# Reshaping a nanobody against a MazG-domain protein

The target was a Nitrosomonas protein containing the putative catalytic core domain of the NTP pyrophosphohydrolase MazG; the sequence used may cover only one domain. The modelled site spanned helices and neighbouring loops, with both charged and hydrophobic side chains.

Target sequence: MNELIQKVTTWAEERNLIAGSDPKIQTLKLISEAGKLSRSIANRKDCRNDVGDCFVVIIVLSAMDKYNIGEFIARSDLSKIDDDHDAISSFMYELWEEFGVLSDAINKGNPYRAILDDLLIILSGIARFYNYSLEECLEVAYHHIKD

Starting nanobody: QVQLQESGGGLVQAGGSLRLSCAASGSLSSYKAAGWYRQAPGKEREFVAGILRIGYTDYADSVKGRFTISRDNAKNTVYLQMNSLKPEDTAVYYCAVGGPEVGLSDMIEPRYAAYWGQGTQVTVSS

The predicted pose of the binder on its target:
């Protein structure tokens, strides 16, 4: 996982997506990718790329704040989500609520590192609902963007 | 605005078990994260376990494998099942929730919790 996060970070640096962008632009991109994720889920299609694309934007946002989100992942067991709970819609409602929290923090200039952590937890829950890992989803997305 | 009431504390022998309950006066689902903390005499309050509304859990290393946090939405209650108790677990145990912006990563630091219970004493004798 950490190796893959570093590859995505390097990819973003090479395209000036960290120093040459801002958190508001990246939040809008995250909303766009989440819209594609919602569409894939609604149409019962493979959502791995869409989950991964959301994760790519989260990595860019973390890099903008000089936050090593790989440390959060290394200390966390993202494979443990309570699986007796829910329809996929519950995870999607949590995701959209958390985007609201992120947007408010960015607009107010407040810290957002912990919000990124929670977004990854929610994305991991979405991936696990379909028997995917978050790492698998990021690998799919990276394969598409590297070229 | 929410009131939290802990119960289930008491005296137990080492190796024993206790189940703590935290009943909320309002809808627990209005809060993104809930947690259990403890404070031994002369020590700072420390994180024990936390749970997100979506069921993700996290634990302090010292309690992993022995303690289990859970929630019951119908009863508006958070639980802490404490097994294989040790004298070092002796403390006042507190339940807390964060505000709408406070996730589990923030809740590791007690200062980010918004509402606290009054605490329940757990004493583990050798």
């Amino acid at each position: 996982m950490n190796e893959l996060i570093q590859k995505v970070t390097t990819w973003a640096e090479e395209r000036n997506l960290i120093a040459g962008s801002d958190p508001k632009i990246q939040t809008l991109k995250l909303i766009s990718e989440a819209g594609k994720l919602s569409r894939s889920i609604a149409n019962r299609k493979d959502c791995r790329n869409d989950v991964g694309d959301c994760f790519v934007v989260i990595i860019v946002l973390s890099a903008m704040d000089k936050y090593n989100i790989g440390e959060f992942i290394a200390r966390s067991d993202l494979s443990k989500i309570d699986d007796d709970h829910d329809a996929i819609s519950s995870f999607m409602y949590e995701l959209w609520e958390e985007f609201g929290v992120l947007s408010d923090a960015i607009n107010k200039g407040n810290p957002y590192r912990a919000i990124l952590d929670d977004l990854l937890i929610i994305l991991s829950g979405i991936a696990r609902f379909y028997n995917y890992s978050l790492e698998e989803c990021l690998e799919v997305a990276y394969h598409h963007i590297k070229d | 605005q929410v009131q939290l009431q802990e119960s289930g504390g008491g005296l137990v022998q080492a190796g024993g078990s206790l189940r703590l309950s935290c009943a909320a006066s309002g809808s627990l689902s209005s809060y993104k994260a809930a947690g259990w903390y403890r404070q031994a005499p002369g020590k700072e309050r420390e994180f024990v376990a936390g749970i997100l509304r979506i069921g993700y859990t996290d634990y302090a290393d010292s309690v992993k494998g022995r303690f289990t946090i859970s929630r019951d939405n119908a009863k508006n209650t958070v639980y802490l099942q404490m097994n294989s108790l040790k004298p070092e677990d002796t403390a006042v145990y507190y339940c807390a929730v964060g505000g709408p912006e406070v996730g589990l990563s923030d809740m590791i630091e007690p200062r980010y919790a918004a509402y606290w219970g009054q605490g329940t004493q757990v004493t583990v004798s050798s």

All structures and effects came from comparing computer predictions of the interface, not from measurement. Each mutant was built from and compared with the reference, the best nanobody up to that point. The first reference was the starting design, which could not be placed confidently on the target.

## Ser105→Gly

Ser105→Gly, in CDR3, was predicted to bind worse and was dropped. Glycine removed a hydroxyl and allowed more backbone freedom, but neither design had a reliable pose from which to read a cause.

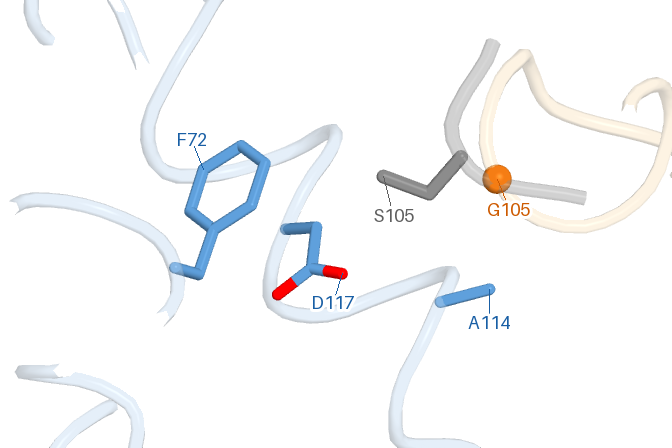
Ser105→Gly is shown with target Phe72, Ala114 and Asp117, with the old side chain gray, the new one orange and the target's residues blue. Only one of the repeated predictions is pictured each time, with dashes for its possible hydrogen bonds; the text goes by what most predictions agree on, which may be fewer bonds.

## Arg53→Lys + Tyr56→Glu

With Arg53→Lys + Tyr56→Glu in CDR2, the modelled interaction got weaker. One mutation kept a positive charge and the other traded a ring for an acid. Placement remained uncertain, and the pair was discarded.

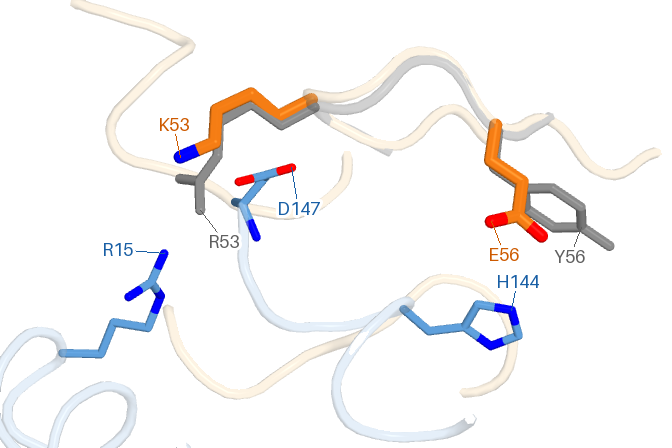
Arg53→Lys + Tyr56→Glu is shown with target Arg15, His144 and Asp147.

## Tyr56→Gly

Tyr56→Gly also weakened predicted binding and was not kept. The ring may have been useful, though there were no dependable contacts to show how.

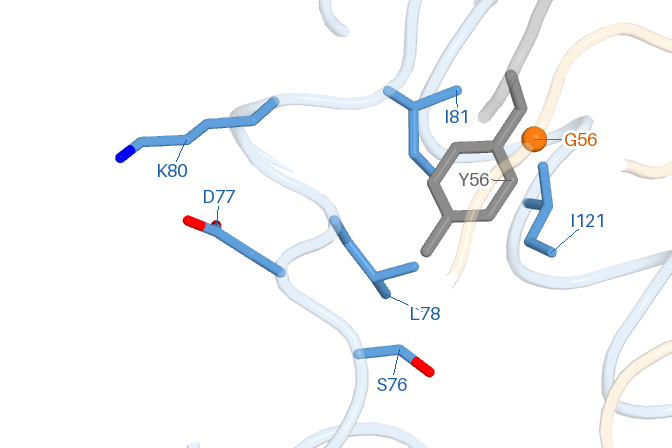
Tyr56→Gly is shown with target Leu78, Ile81 and Ile121.

## Lys32→Ile + Leu52→Tyr

The mutant Lys32→Ile + Leu52→Tyr was predicted to bind worse. CDR1 lost a charge and CDR2 gained bulk, but without a trustworthy pose the result went unexplained. The starting design remained the reference.

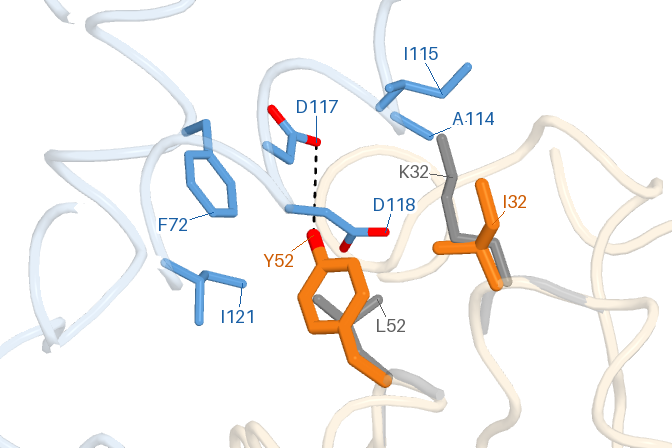
Lys32→Ile + Leu52→Tyr is shown with target Asp117, Asp118 and Ile121.

## Thr57→Ala + Gly103→Ala

Thr57→Ala + Gly103→Ala strengthened the modelled interaction and became the reference. The nanobody now took a confident pose, in which CDR3's Ala103 rested against target Ala114, while CDR2's Ala57 made no consistent contact. The added methyl at 103 may have supplied hydrophobic contact and restrained the loop, but neither mutation was tested alone.

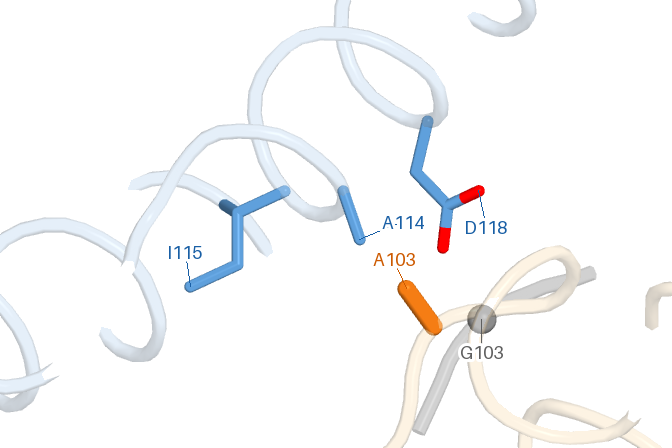
Gly103→Ala is shown with target Ala114, Ile115 and Asp118.

## Leu52→Ala + Arg53→Gln

Predicted binding was far worse with Leu52→Ala + Arg53→Gln, and the pair was rejected. In the reference, Leu52 lay against target Ile121, and Arg53 formed salt bridges with target Glu94 and Glu97. The mutant had no reliable pose, plausibly because alanine lacked the reach, glutamine lacked the charge, or both.

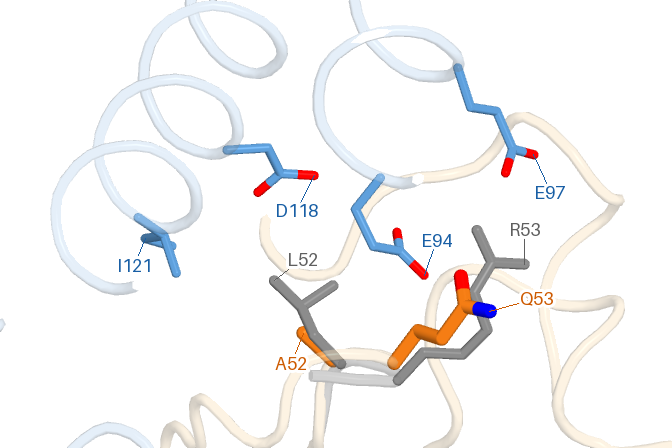
Leu52→Ala + Arg53→Gln is shown with target Glu94, Glu97 and Ile121.

## Asp106→Phe

Asp106→Phe in CDR3 made the modelled interaction weaker. The aspartate had only grazed target Ala114, too little contact to explain why the mutant's placement became uncertain. Asp106 stayed in the nanobody.

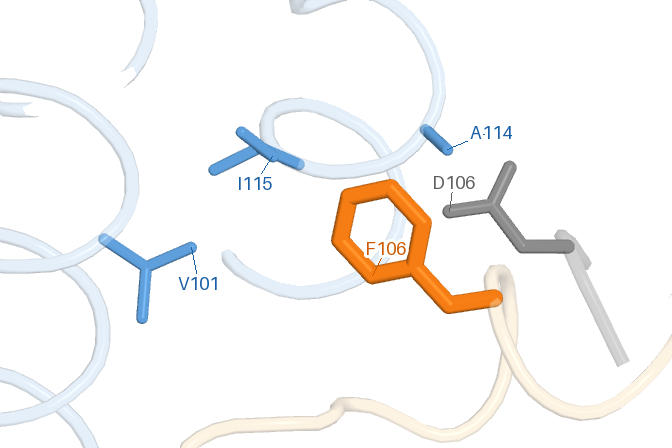
Asp106→Phe is shown with target Val101, Ala114 and Ile115.

## Ile54→Arg

Ile54→Arg in CDR2 was predicted to bind much worse and was set aside. The isoleucine had nestled among target Phe91, Glu94, Ile121 and Ile122; with arginine, no dependable pose emerged. Despite the nearby glutamate, this mostly hydrophobic patch probably could not accommodate a long, charged side chain.

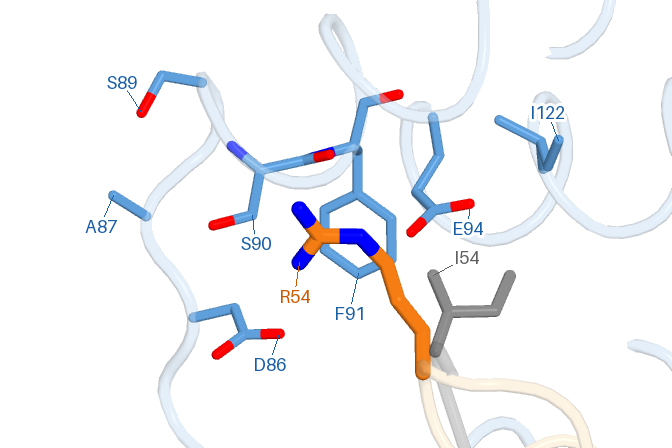
Ile54→Arg is shown with target Phe91, Glu94 and Ile122.

## Lys32→Pro

The modelled interaction got far weaker with Lys32→Pro, so the lysine was retained. It had formed salt bridges with target Glu98 and Asp118, whereas the mutant could not be positioned reliably. Proline offered those acids no charge and may also have distorted CDR1.

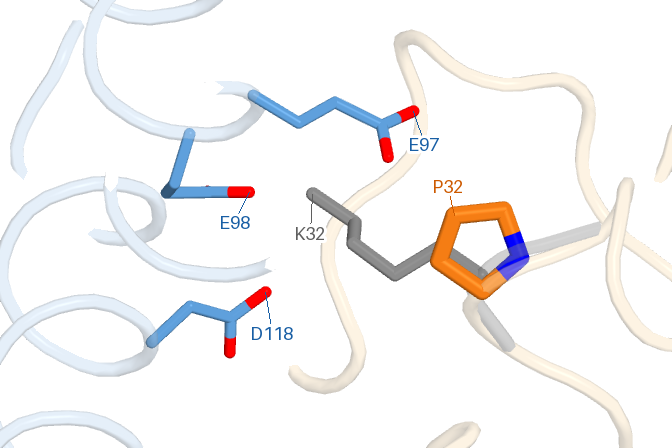
Lys32→Pro is shown with target Glu97, Glu98 and Asp118.

## Glu101→Gly

Glu101→Gly in CDR3 was predicted to bind better and was carried forward. The glutamate had packed against target Val101 and formed a salt bridge with target Lys108, but it also sat near the like charge of target Asp104. Glycine kept only a light touch on that valine. Relief from repulsion, or a freer loop, may have outweighed the lost salt bridge.

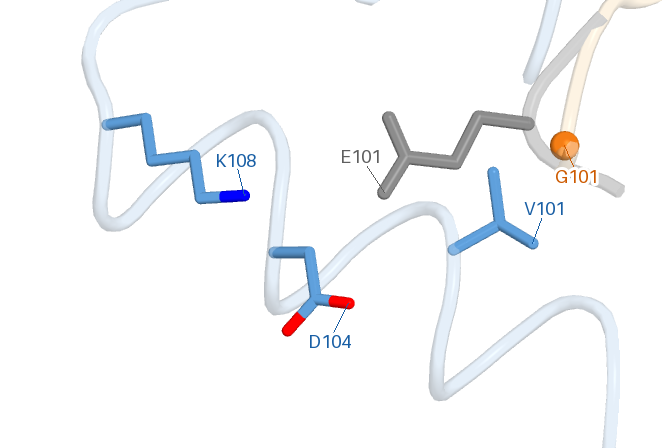
Glu101→Gly is shown with target Val101, Asp104 and Lys108.

## Ser105→Arg

With Ser105→Arg, the modelled interaction got stronger, and the mutation joined the reference. Serine had hydrogen-bonded to target Asp117. Arginine formed a salt bridge with that acid, hydrogen-bonded to target Tyr67 and leaned on target Ala114. Elsewhere, the nanobody's Ile54 gained a backbone hydrogen bond to target His85. Arginine's reach and charge apparently more than offset its closeness to the positive target Arg75.

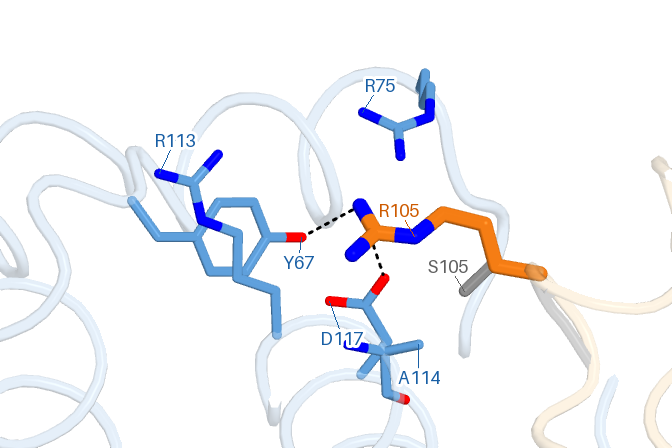
Ser105→Arg is shown with target Tyr67, Arg75, Ala114 and Asp117.

## Tyr56→Leu

Tyr56→Leu was predicted to bind far worse and was discarded. The tyrosine had packed against target Leu78, Ile81 and Ile121, and the mutant lost its well-defined pose. Hydrophobicity alone seemed insufficient: leucine probably could not span this patch as a broad ring did.

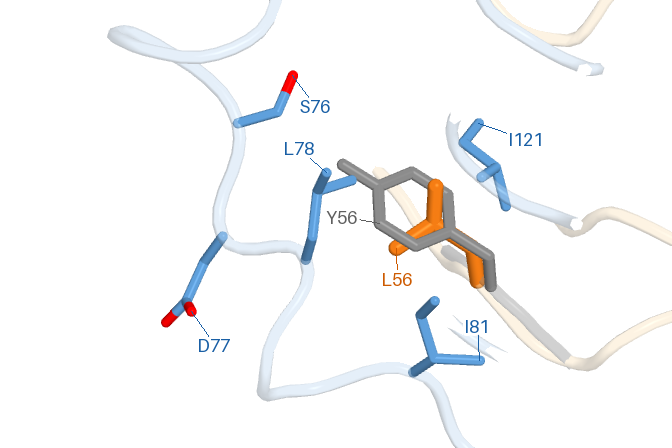
Tyr56→Leu is shown with target Leu78, Ile81 and Ile121.

## Ser29→Ala + Tyr56→Gly

Ser29→Ala + Tyr56→Gly greatly weakened the modelled interaction and was not adopted. Position 29 in CDR1 had no stable contact before or after. Gly56 lost target Leu78 and merely brushed target Ile81 and Ile121. The pose shifted, breaking the backbone hydrogen bond from Ile54 to target His85 and separating Arg105 from target Arg75.

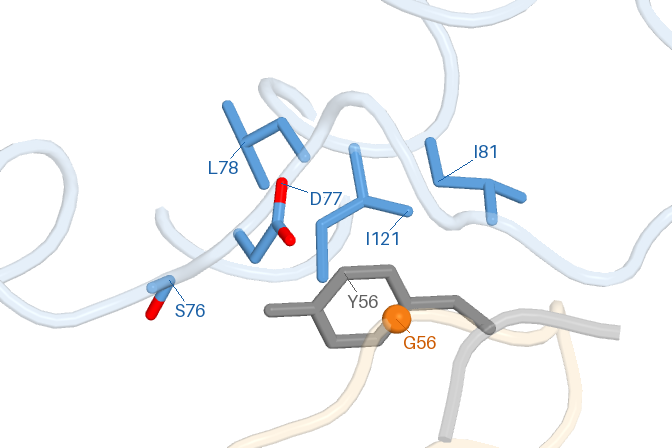
Tyr56→Gly is shown with target Asp77, Leu78, Ile81 and Ile121.

## Tyr56→Gly on the updated reference

Alone, Tyr56→Gly was likewise predicted to bind far worse, so the tyrosine stayed. Glycine again only skimmed target Ile81 and Ile121, and the bond to target His85 disappeared. A new salt bridge between nanobody Asp58 and target Arg75 did not compensate. Removing the ring was thus enough for a large loss, without Ser29→Ala.

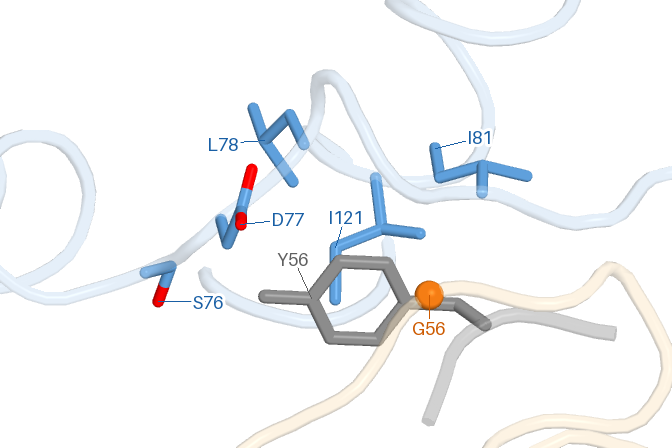
Tyr56→Gly is shown with target Ser76, Leu78, Ile81 and Ile121.

## Tyr56→Gly + Gly99→Pro

The modelled interaction became much weaker with Tyr56→Gly + Gly99→Pro, leaving the reference unchanged. Gly99 in CDR3 had made no lasting contact, and the mutant had no credible placement. The missing ring was a likely cause, although proline may have contributed.

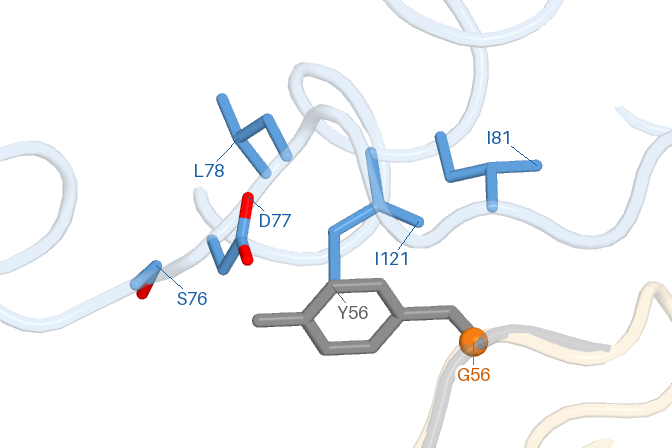
Tyr56→Gly is shown with target Leu78, Ile81 and Ile121.

## Ala33→Val + Ile108→His

Ala33→Val + Ile108→His was predicted to bind better and became the reference. Neither position, in CDR1 and CDR3 respectively, touched the target consistently before or after, so contacts did not explain the gain. Either mutation might have acted indirectly on loop shape.

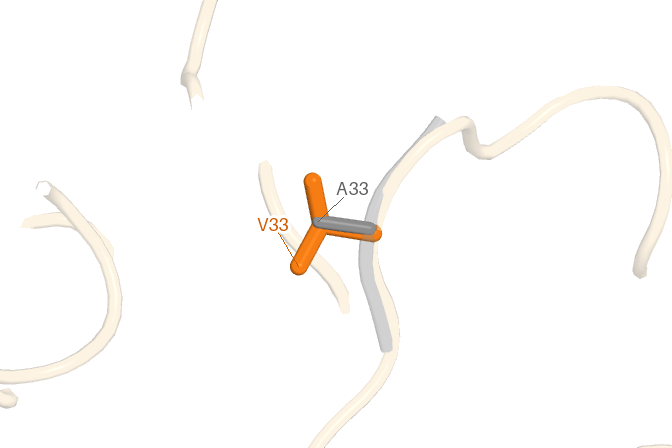
Ala33→Val is shown with no target residue near enough to draw.

## Leu52→Pro + Arg53→Leu

Leu52→Pro + Arg53→Leu made predicted binding far worse and was rejected. Leu52 had packed against target Ile121, while Arg53 had lain along target Glu94 and formed salt bridges with it and target Glu97. Confidence in the pose was lost. As with the earlier pair at these positions, packing and charge changed together, so their effects could not be separated.

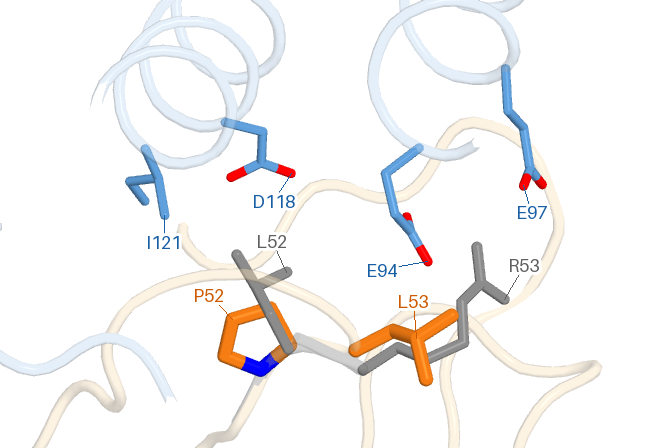
Leu52→Pro + Arg53→Leu is shown with target Glu94, Glu97 and Ile121.

## The final design and what the target favored

The best design carried Ala33→Val + Thr57→Ala + Glu101→Gly + Gly103→Ala + Ser105→Arg + Ile108→His. It had a confidently modelled interface and was predicted to bind far better than the start.

Final nanobody: QVQLQESGGGLVQAGGSLRLSCAASGSLSSYKVAGWYRQAPGKEREFVAGILRIGYADYADSVKGRFTISRDNAKNTVYLQMNSLKPEDTAVYYCAVGGPGVALRDMHEPRYAAYWGQGTQVTVSS

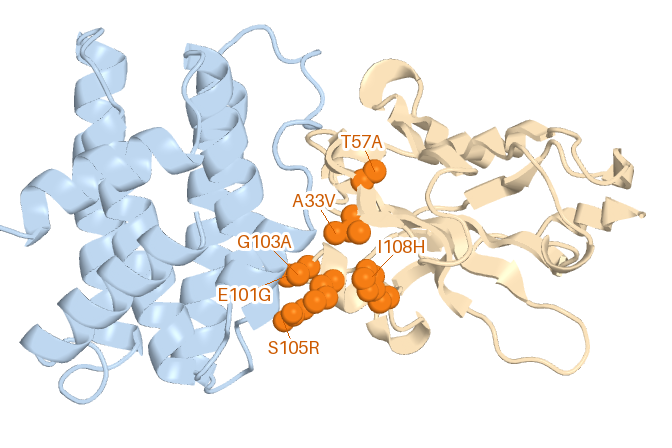
The final complex is shown with the target pale blue, the nanobody pale orange and the side chains that differ from the start as orange spheres.

The predictions favored positive side chains facing the target's acids: Lys32 for target Glu98 and Asp118, Arg53 for target Glu94 and Glu97, and Arg105 for target Asp117, with a further hydrogen bond to target Tyr67. They also favored hydrophobic packing by CDR2, with aliphatic Leu52 and Ile54 and aromatic Tyr56 converging on target Ile121, the ring also covering target Leu78 and Ile81. In CDR3, a small Ala103 met target Ala114, and Leu104 made a backbone hydrogen bond to target Asp118.

On the nanobody, the predictions disfavored shrinking Tyr56, putting arginine at 54, proline at 32 or phenylalanine at 106, and replacing Leu52 and Arg53 together. At 101 they preferred glycine to a glutamate lying near target Asp104, even at the cost of a salt bridge.